Reading a mixed surface: a designed minibinder on a MarR-type domain

How can one small protein satisfy a surface that is greasy, polar and charged within a few residues? The target is an HTH marR-type domain-containing protein from Cupriavidus, from a family best known as DNA-binding transcription regulators. Its site offers Ile80, Ala81, Met86, Pro89, Val97 and Tyr100 for nonpolar contact, but sets them beside acidic Asp77 and Asp103, basic Arg87, and polar Gln82, Ser88, Ser91, Asn94 and Gln104. Each binder side chain must suit its own small neighborhood.

Target sequence: MSRTTPPPAAFDGYLTQHLARAHAAVQARLEAALAAEGVQVEHWKVLRVLADAHGHAMGEVAQSLLMHPPTLTKLVDKMIAQGLAMRSPDSADNRRVLLYATDQGLELSARLDALVQAHEDSLVHRLGAAKARQLRTLLSTLDETRGPAPG

The binder is a 92-residue minibinder that meets this site mainly through its helices 4 and 5.

Starting design: MLKKAVKELKEILKKGNISIALSLVSFLSSVYGIDEDSPLIKYLKKKKKKKKTKFEKNYENYLRESYRFMKKQGYSDEETIEFLVFEAKRIQ

Predicted starting complex, target first:
Amino acid sequence: MSRTTPPPAAFDGYLTQHLARAHAAVQARLEAALAAEGVQVEHWKVLRVLADAHGHAMGEVAQSLLMHPPTLTKLVDKMIAQGLAMRSPDSADNRRVLLYATDQGLELSARLDALVQAHEDSLVHRLGAAKARQLRTLLSTLDETRGPAPG
Amino acid sequence: MLKKAVKELKEILKKGNISIALSLVSFLSSVYGIDEDSPLIKYLKKKKKKKKTKFEKNYENYLRESYRFMKKQGYSDEETIEFLVFEAKRIQ
């Protein structure tokens, strides 16, 4: 009894693969929750920046979100058309245009924040509080670029 | 000045976005309370439907909020309307 060559082994045991799968699963559920409000994760990210109700330059928002300026411009234009954002010239510097959330955008931001919080609470509940804290610590260790602290 | 607004409305209609043009006409009429004799304004007012779409409601709300905000910042009506119309042209 001979068999064809098995497919290349998946790296299922690698931490990198586990992190990618966990991220994809968690992200997909978050995206589904946000879709119920008719928005994508990018809408929520922009609204989070604008939630302080202050004006933000387009370049600042693009840099904060690690987004190419033309991509942000298209997203913002869509959000303006949806009544979630607006631009206004900066009265202190006529060469600047600042981005703001509308009142409707701020209201949506609050609802989206509640959805994201509920999603986080569900994750914590599924893991248990102690394991969720441990996981956060372990993930933070991976996020650092420095070696172990002395002592 | 409505002359500049009419020119930009023509640009918006060339791209086929009648909902933005209708929202702009509705907003401009509410701010100025006037009938512009332009054939384009008359055409758009005739095209207004009794029931607004969700898009039109949202876009009109944006126009109103942005108008109030810019007035609060000290911009004149003319400066504010010109900016909102220019933004509408760019958004398409």

Structures and outcomes alike are computed, not measured: each change in binding is a structure prediction model's rating of the variant's interface. The starting design is the first running best, and each variant is compared with the running best of its moment.

1. What follows when three helix 5 residues of the binder change together, Phe83→His, Glu87→Asn and Arg90→Gln? Prediction: affinity decreases, and the running best stays as it is. Before the change, Phe83 covers the target's Arg87, Ser88, Pro89 and Val97, Glu87 lies along Arg87, and Arg90 forms a salt bridge with Asp77. The variant's modelled pose is too uncertain to read new contacts. Losing a large nonpolar ring and two charges may explain the drop, but the three effects cannot be separated.

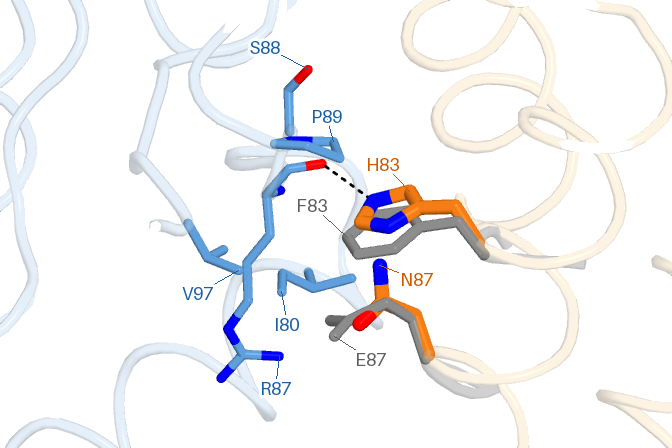
Binder Phe83→His and Glu87→Asn beside the target's Ile80, Arg87, Ser88, Pro89 and Val97, with old side chains gray, new ones orange and target residues blue. In every panel, a dashed line is a polar contact in that particular model; the text counts only contacts that most of the models share.

2. Can the binder take acid at both ends of its contact surface, with Phe55→Glu on helix 4 and Arg90→Asp on helix 5? Prediction: affinity decreases again, and neither mutation is kept. Phe55 had rested against the target's Ala81, while Arg90 paired with Asp77. The new pose is again too unsure to interpret. A likely reason is charge: Asp90 would put a negative group where a positive one had faced an acid.

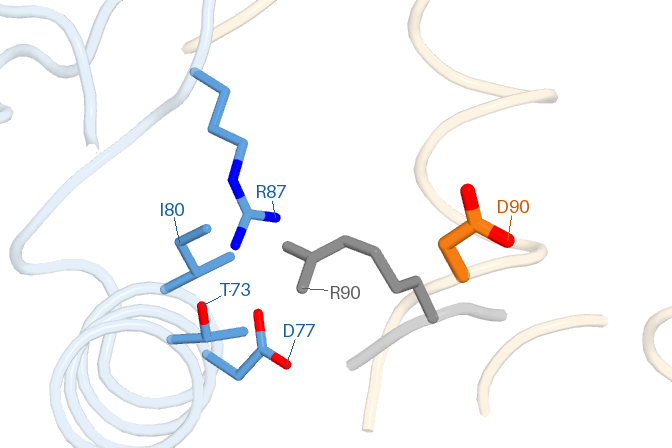
Binder Arg90→Asp beside the target's Thr73, Asp77, Ile80 and Arg87.

3. What do two small polarity changes do, Glu65→Gln on helix 4 and Tyr75→Phe in the loop after it? Prediction: affinity increases, and this variant becomes the running best, carrying both mutations forward. Gln65 keeps Glu65's contacts with the target's Thr102 and Asp103, including the hydrogen bond to the backbone of Asp103, but no longer sets a negative charge near that acid. Phe75 gives up a hydrogen bond to the backbone of Pro89, yet still covers Pro89 and reaches Ser91 and Asn94. Relief of the charge clash is a reasonable inference, though the pair was tried together.

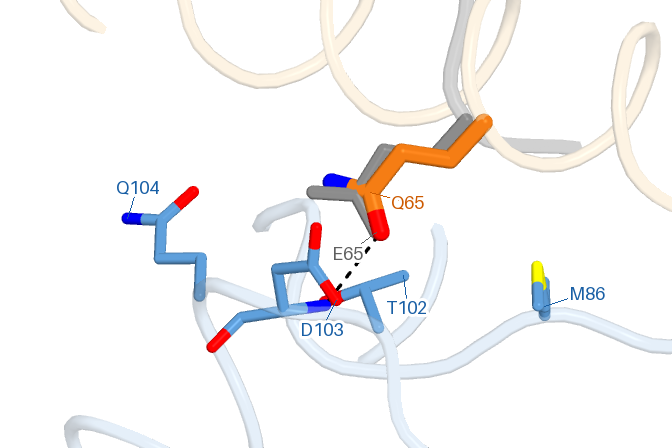
Binder Glu65→Gln beside the target's Met86, Thr102, Asp103 and Gln104.

4. How does the binder respond to Met70→Arg on helix 4, Arg90→His on helix 5 and Ile91→Phe in the loop at its end? Prediction: affinity decreases sharply, so all three are dropped. Arg70 actually gains a hydrogen bond to the backbone of the target's Arg87 and touches Ser88 and Pro89. Phe91 keeps the old contacts with Asp77 and Ile80. His90, however, has only a faint contact with Asp77 where Arg90 had a salt bridge. That weakened charge pairing may contribute, but the contacts do not settle which mutation costs most.

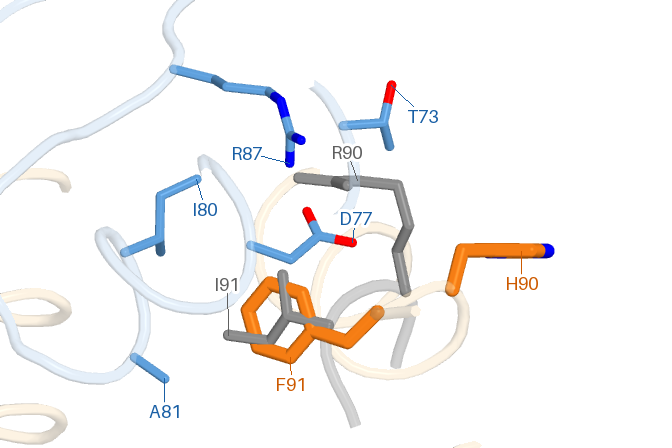
Binder Ile91→Phe and Arg90→His beside the target's Thr73, Asp77, Ile80, Ala81 and Arg87.

5. What if helix 4 of the binder loses bulk at one place and gains charge at another, through Tyr62→Ala and Gln73→Lys? Prediction: affinity stays about level, and the running best is unchanged. Tyr62 had covered the target's Ile80 and Met86; the much smaller Ala62 touches Gly83 instead. Lys73 exchanges a hydrogen bond with Ser88 for one with Tyr100. Nearby, the binder's Tyr59 picks up contact with Ile80, which may partly offset the lost bulk.

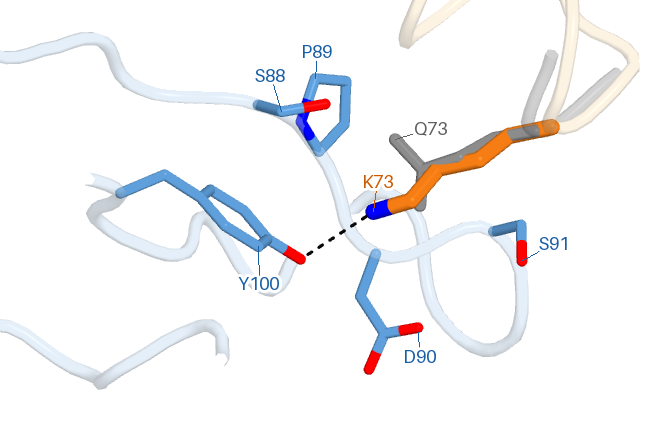
Binder Gln73→Lys beside the target's Ser88, Pro89, Asp90, Ser91 and Tyr100.

6. Does the same pair, Tyr62→Ala and Gln73→Lys, behave differently when Leu13→Ile on the binder's helix 1 joins it? Prediction: affinity increases, and all three mutations enter the running best. Since Leu13→Ile is the only difference from the previous variant, it appears to tip the balance, although residue 13 does not touch the target before or after. Lys73 now hydrogen-bonds to the target's Ser88 and Tyr100 and to the backbone of Pro89, and lies against Ser91. How a swap so far from the interface would help is not visible in the contacts.

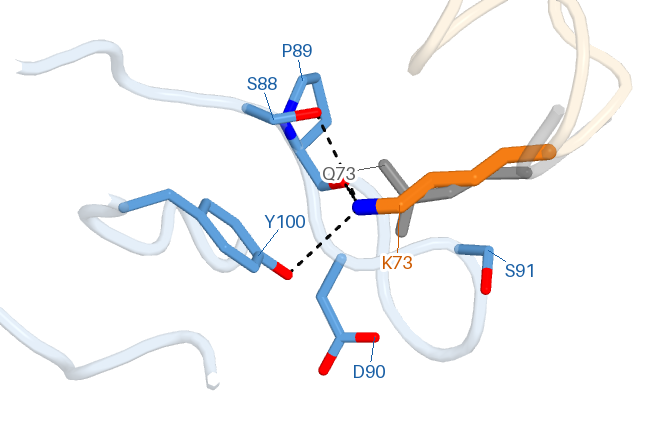
Binder Gln73→Lys beside the target's Ser88, Pro89, Asp90, Ser91 and Tyr100.

7. What happens on helix 4 of the binder with Asn58→Asp and Lys73→Gln? Prediction: a decrease in affinity, leaving the running best in place. Asn58 had touched the target's Gly83 and Gln104, and Asp58 keeps only Gln104. Gln73 holds hydrogen bonds to Ser88 and Ser91 but loses those to Tyr100 and to the backbone of Pro89. The added negative charge at 58, close to a stretch that includes Asp103, is one plausible cost; the thinner bonding at 73 is another.

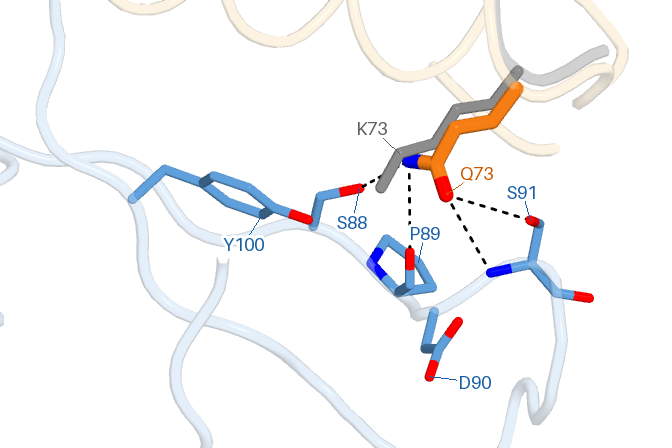
Binder Lys73→Gln beside the target's Ser88, Pro89, Asp90, Ser91 and Tyr100.

8. How does the interface take Asn58→Asp and Ser66→Val on helix 4 of the binder, plus Phe83→Leu on helix 5? Prediction: affinity decreases sharply, and nothing is carried forward. In the running best, Ser66 has only slight contact with the target's Met86, while Phe83 spans Arg87, Ser88, Pro89 and Val97. No trustworthy pose emerges for the variant, so its contacts stay unknown. Leucine is smaller than phenylalanine and may cover that patch less fully, but the blame cannot be divided.

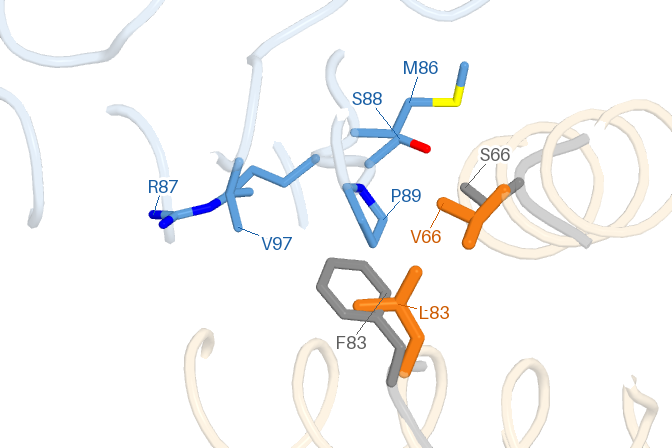
Binder Phe83→Leu and Ser66→Val, laid onto the earlier design's pose, beside the target's Met86, Arg87, Ser88, Pro89 and Val97.

9. Do near relatives serve as well, with Phe55→Leu and Lys73→Arg on helix 4 of the binder and Phe75→Val in the loop? Prediction: affinity decreases, and the running best remains. Leu55 still meets the target's Gln82 but not Leu84. Arg73 keeps hydrogen bonds to Ser88 and Tyr100, without the one to the backbone of Pro89. Val75 loses lasting contact altogether, where Phe75 had covered Pro89 and Asn94. Reduced nonpolar size at 55 and 75 is the likeliest common thread.

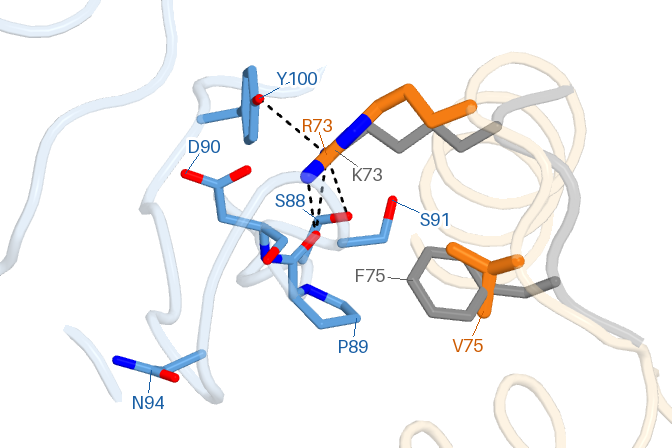
Binder Lys73→Arg and Phe75→Val beside the target's Ser88, Pro89, Asp90, Ser91, Asn94 and Tyr100.

10. What comes of Lys47→Phe on helix 3 of the binder together with Gln65→Glu on helix 4? Prediction: affinity decreases, and both mutations are set aside. Residue 47 lacks lasting target contact in either form. Glu65 still touches the target's Met86, Thr102 and Asp103 and bonds to the backbone of Asp103, but loses the hydrogen bond to that residue's side chain and places like charge beside it. This fits the earlier gain with Gln65, though Phe47 may also play a part.

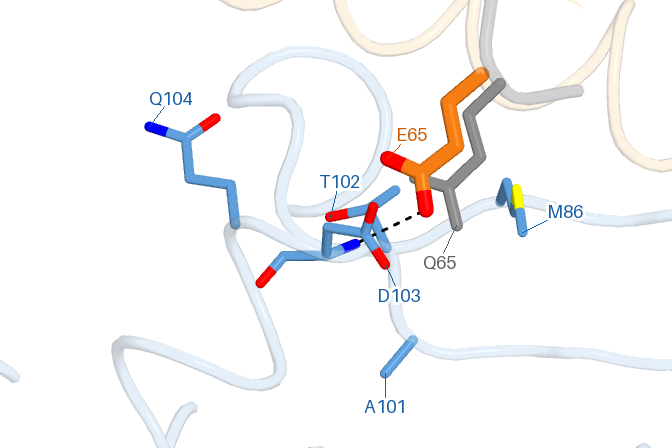
Binder Gln65→Glu beside the target's Met86, Ala101, Thr102, Asp103 and Gln104.

11. Can helix 4 of the binder accept Phe69→Leu along with Lys73→Gln? Prediction: affinity is roughly unchanged, and the running best stands. Leu69 keeps contact with the target's Ser88 and Tyr100 but leaves Met86. Gln73 hydrogen-bonds to Ser88 and Ser91 and to the backbones of Pro89 and Ser91, so it remains well engaged. That polar bonding may offset the smaller side chain at 69.

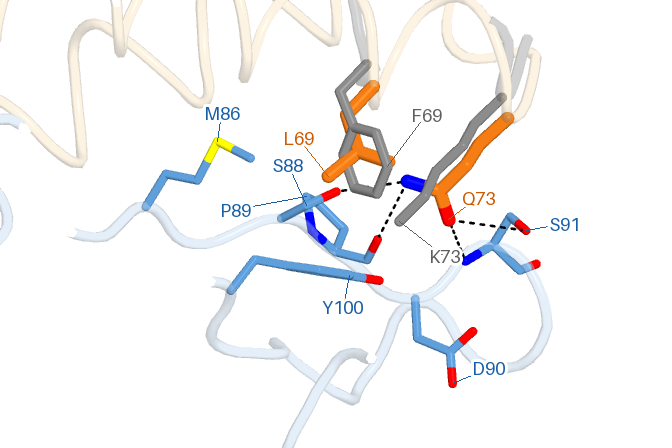
Binder Lys73→Gln and Phe69→Leu beside the target's Met86, Ser88, Pro89, Asp90, Ser91 and Tyr100.

12. What if three of the binder's aromatic residues change at once, Phe69→Leu on helix 4, Phe75→Trp in the loop and Phe83→Val on helix 5? Prediction: affinity decreases sharply, and the running best is retained. Leu69 now touches only the target's Tyr100. Trp75 keeps the same partners as Phe75, Pro89 and Asn94. Val83 reaches Pro89 alone, having lost Arg87, Ser88 and Val97. The shrunken contact at 83 is a likely contributor, since valine is far smaller than phenylalanine.

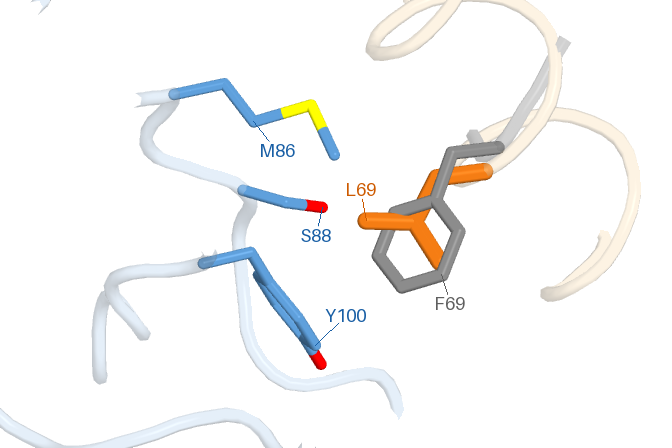
Binder Phe69→Leu beside the target's Met86, Ser88 and Tyr100.

13. How does the binder fare with Asn61→Asp on helix 4 and Phe75→Met in the loop? Prediction: affinity shows little change, and neither mutation is adopted. Asn61 has no lasting target contact, and Asp61 only grazes the target's Gln104. Met75 still covers Pro89 but no longer meets Asn94. Methionine is also sizeable and nonpolar, which may be why it serves nearly as well here.

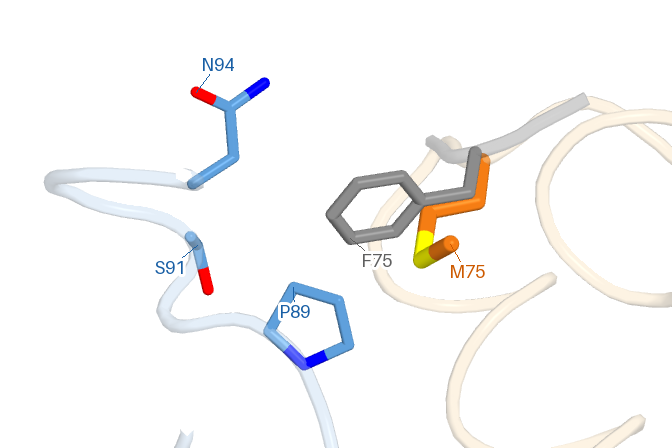
Binder Phe75→Met beside the target's Pro89, Ser91 and Asn94.

14. What do more polar side chains do at two nonpolar positions of the binder, Phe55→His on helix 4 and Ile91→Glu in the loop after helix 5? Prediction: affinity decreases sharply, and the running best is untouched. His55 keeps the target's Gln82 but loses Leu84. Glu91 retains Ile80 alone, where Ile91 also met Asp77 and Ala81. An acid suits a nonpolar patch near Asp77 poorly, a plausible reason, though His55 may share the cost.

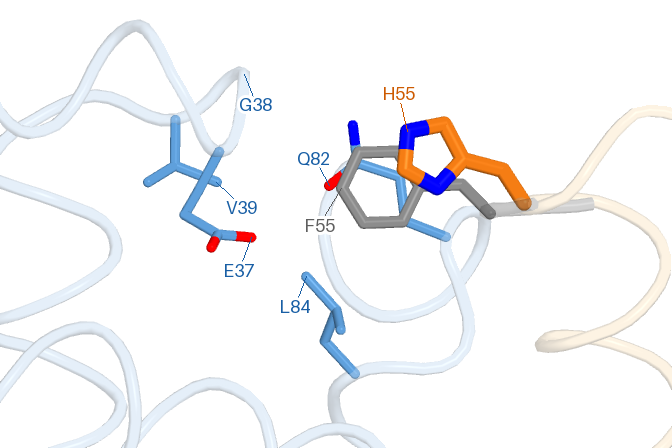
Binder Phe55→His beside the target's Glu37, Gly38, Val39, Gln82 and Leu84.

15. What follows from Ala62→Tyr and Lys73→Gln on helix 4 of the binder, with Glu87→Asp on helix 5? Prediction: affinity decreases sharply, and none of the three is kept. Tyr62 regains the target's Ile80 and Met86 in place of Gly83. Gln73 falls to faint contact with Ser91 and Tyr100, its hydrogen bonds gone. Asp87 still holds its salt bridge with Arg87. The lost polar bonding at 73 may matter, but it hardly accounts for so large a drop by itself.

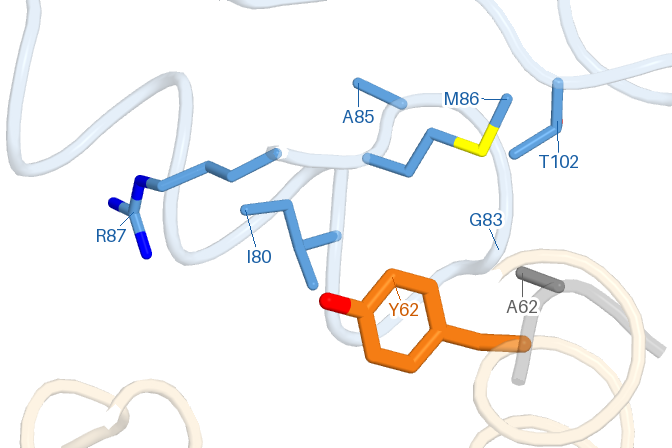
Binder Ala62→Tyr beside the target's Ile80, Gly83, Ala85, Met86, Arg87 and Thr102.

16. What changes with Asn17→Gln in a binder loop and Ser66→Asn on helix 4? Prediction: affinity increases, and both mutations join the running best. Residue 17 has no lasting target contact in either form. Asn66 covers the target's Met86 and hydrogen-bonds to Ser88 and to the backbone of Arg87, where Ser66 had made only slight contact. Elsewhere Arg90 loses its salt bridge with Asp77, while the backbone of the binder's Gln92 gains a hydrogen bond to that acid. Asn66's larger polar side chain is the likely source of the gain, though Gln17 was not tested apart.

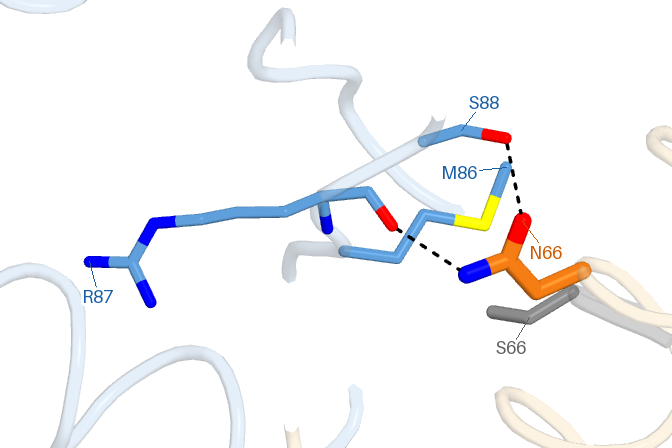
Binder Ser66→Asn beside the target's Met86, Arg87 and Ser88.

This last variant is the overall best, with predicted affinity far above the starting design's. It carries Leu13→Ile, Asn17→Gln, Tyr62→Ala, Glu65→Gln, Ser66→Asn, Gln73→Lys and Tyr75→Phe.

Final design: MLKKAVKELKEIIKKGQISIALSLVSFLSSVYGIDEDSPLIKYLKKKKKKKKTKFEKNYENALRQNYRFMKKKGFSDEETIEFLVFEAKRIQ

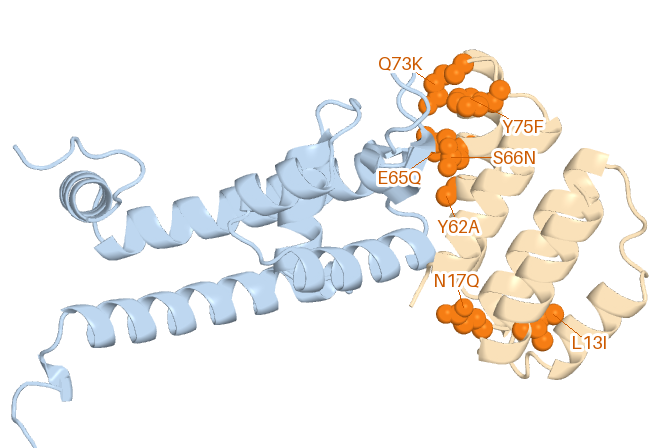
The whole final complex, with the target pale blue, the binder pale orange and the side chains that differ from the start shown as orange spheres.

What does this target want from a binder? The predictions favor large nonpolar side chains where the surface is nonpolar. Phe83 covers the target's Arg87 to Pro89 strand and Val97, and every variant replacing it scores lower, always with other mutations present. Phe55 and Ile91 follow the same pattern. Position 75 favors phenylalanine, with methionine apparently tolerated, and position 69 may accept leucine.

Polar positions call for matched chemistry. Near Asp103, neutral Gln65 looks better than glutamate, and Asn58 looks safer than aspartate. Asn66 suits the edge formed by Met86, Arg87 and Ser88, where valine appears in a much weaker variant. Lys73 bonds well around Ser88 and Pro89, but glutamine can sometimes stand in. Small Ala62 is sufficient beside Gly83. Glu87 is worth keeping opposite Arg87, as is Arg90 near Asp77, even though the best design no longer shows that salt bridge.

What to avoid, then, is acid beside the target's acids and shrinkage of the key nonpolar contacts. Most of these lessons come from mutations made together, and whether any of these designs truly binds remains unknown.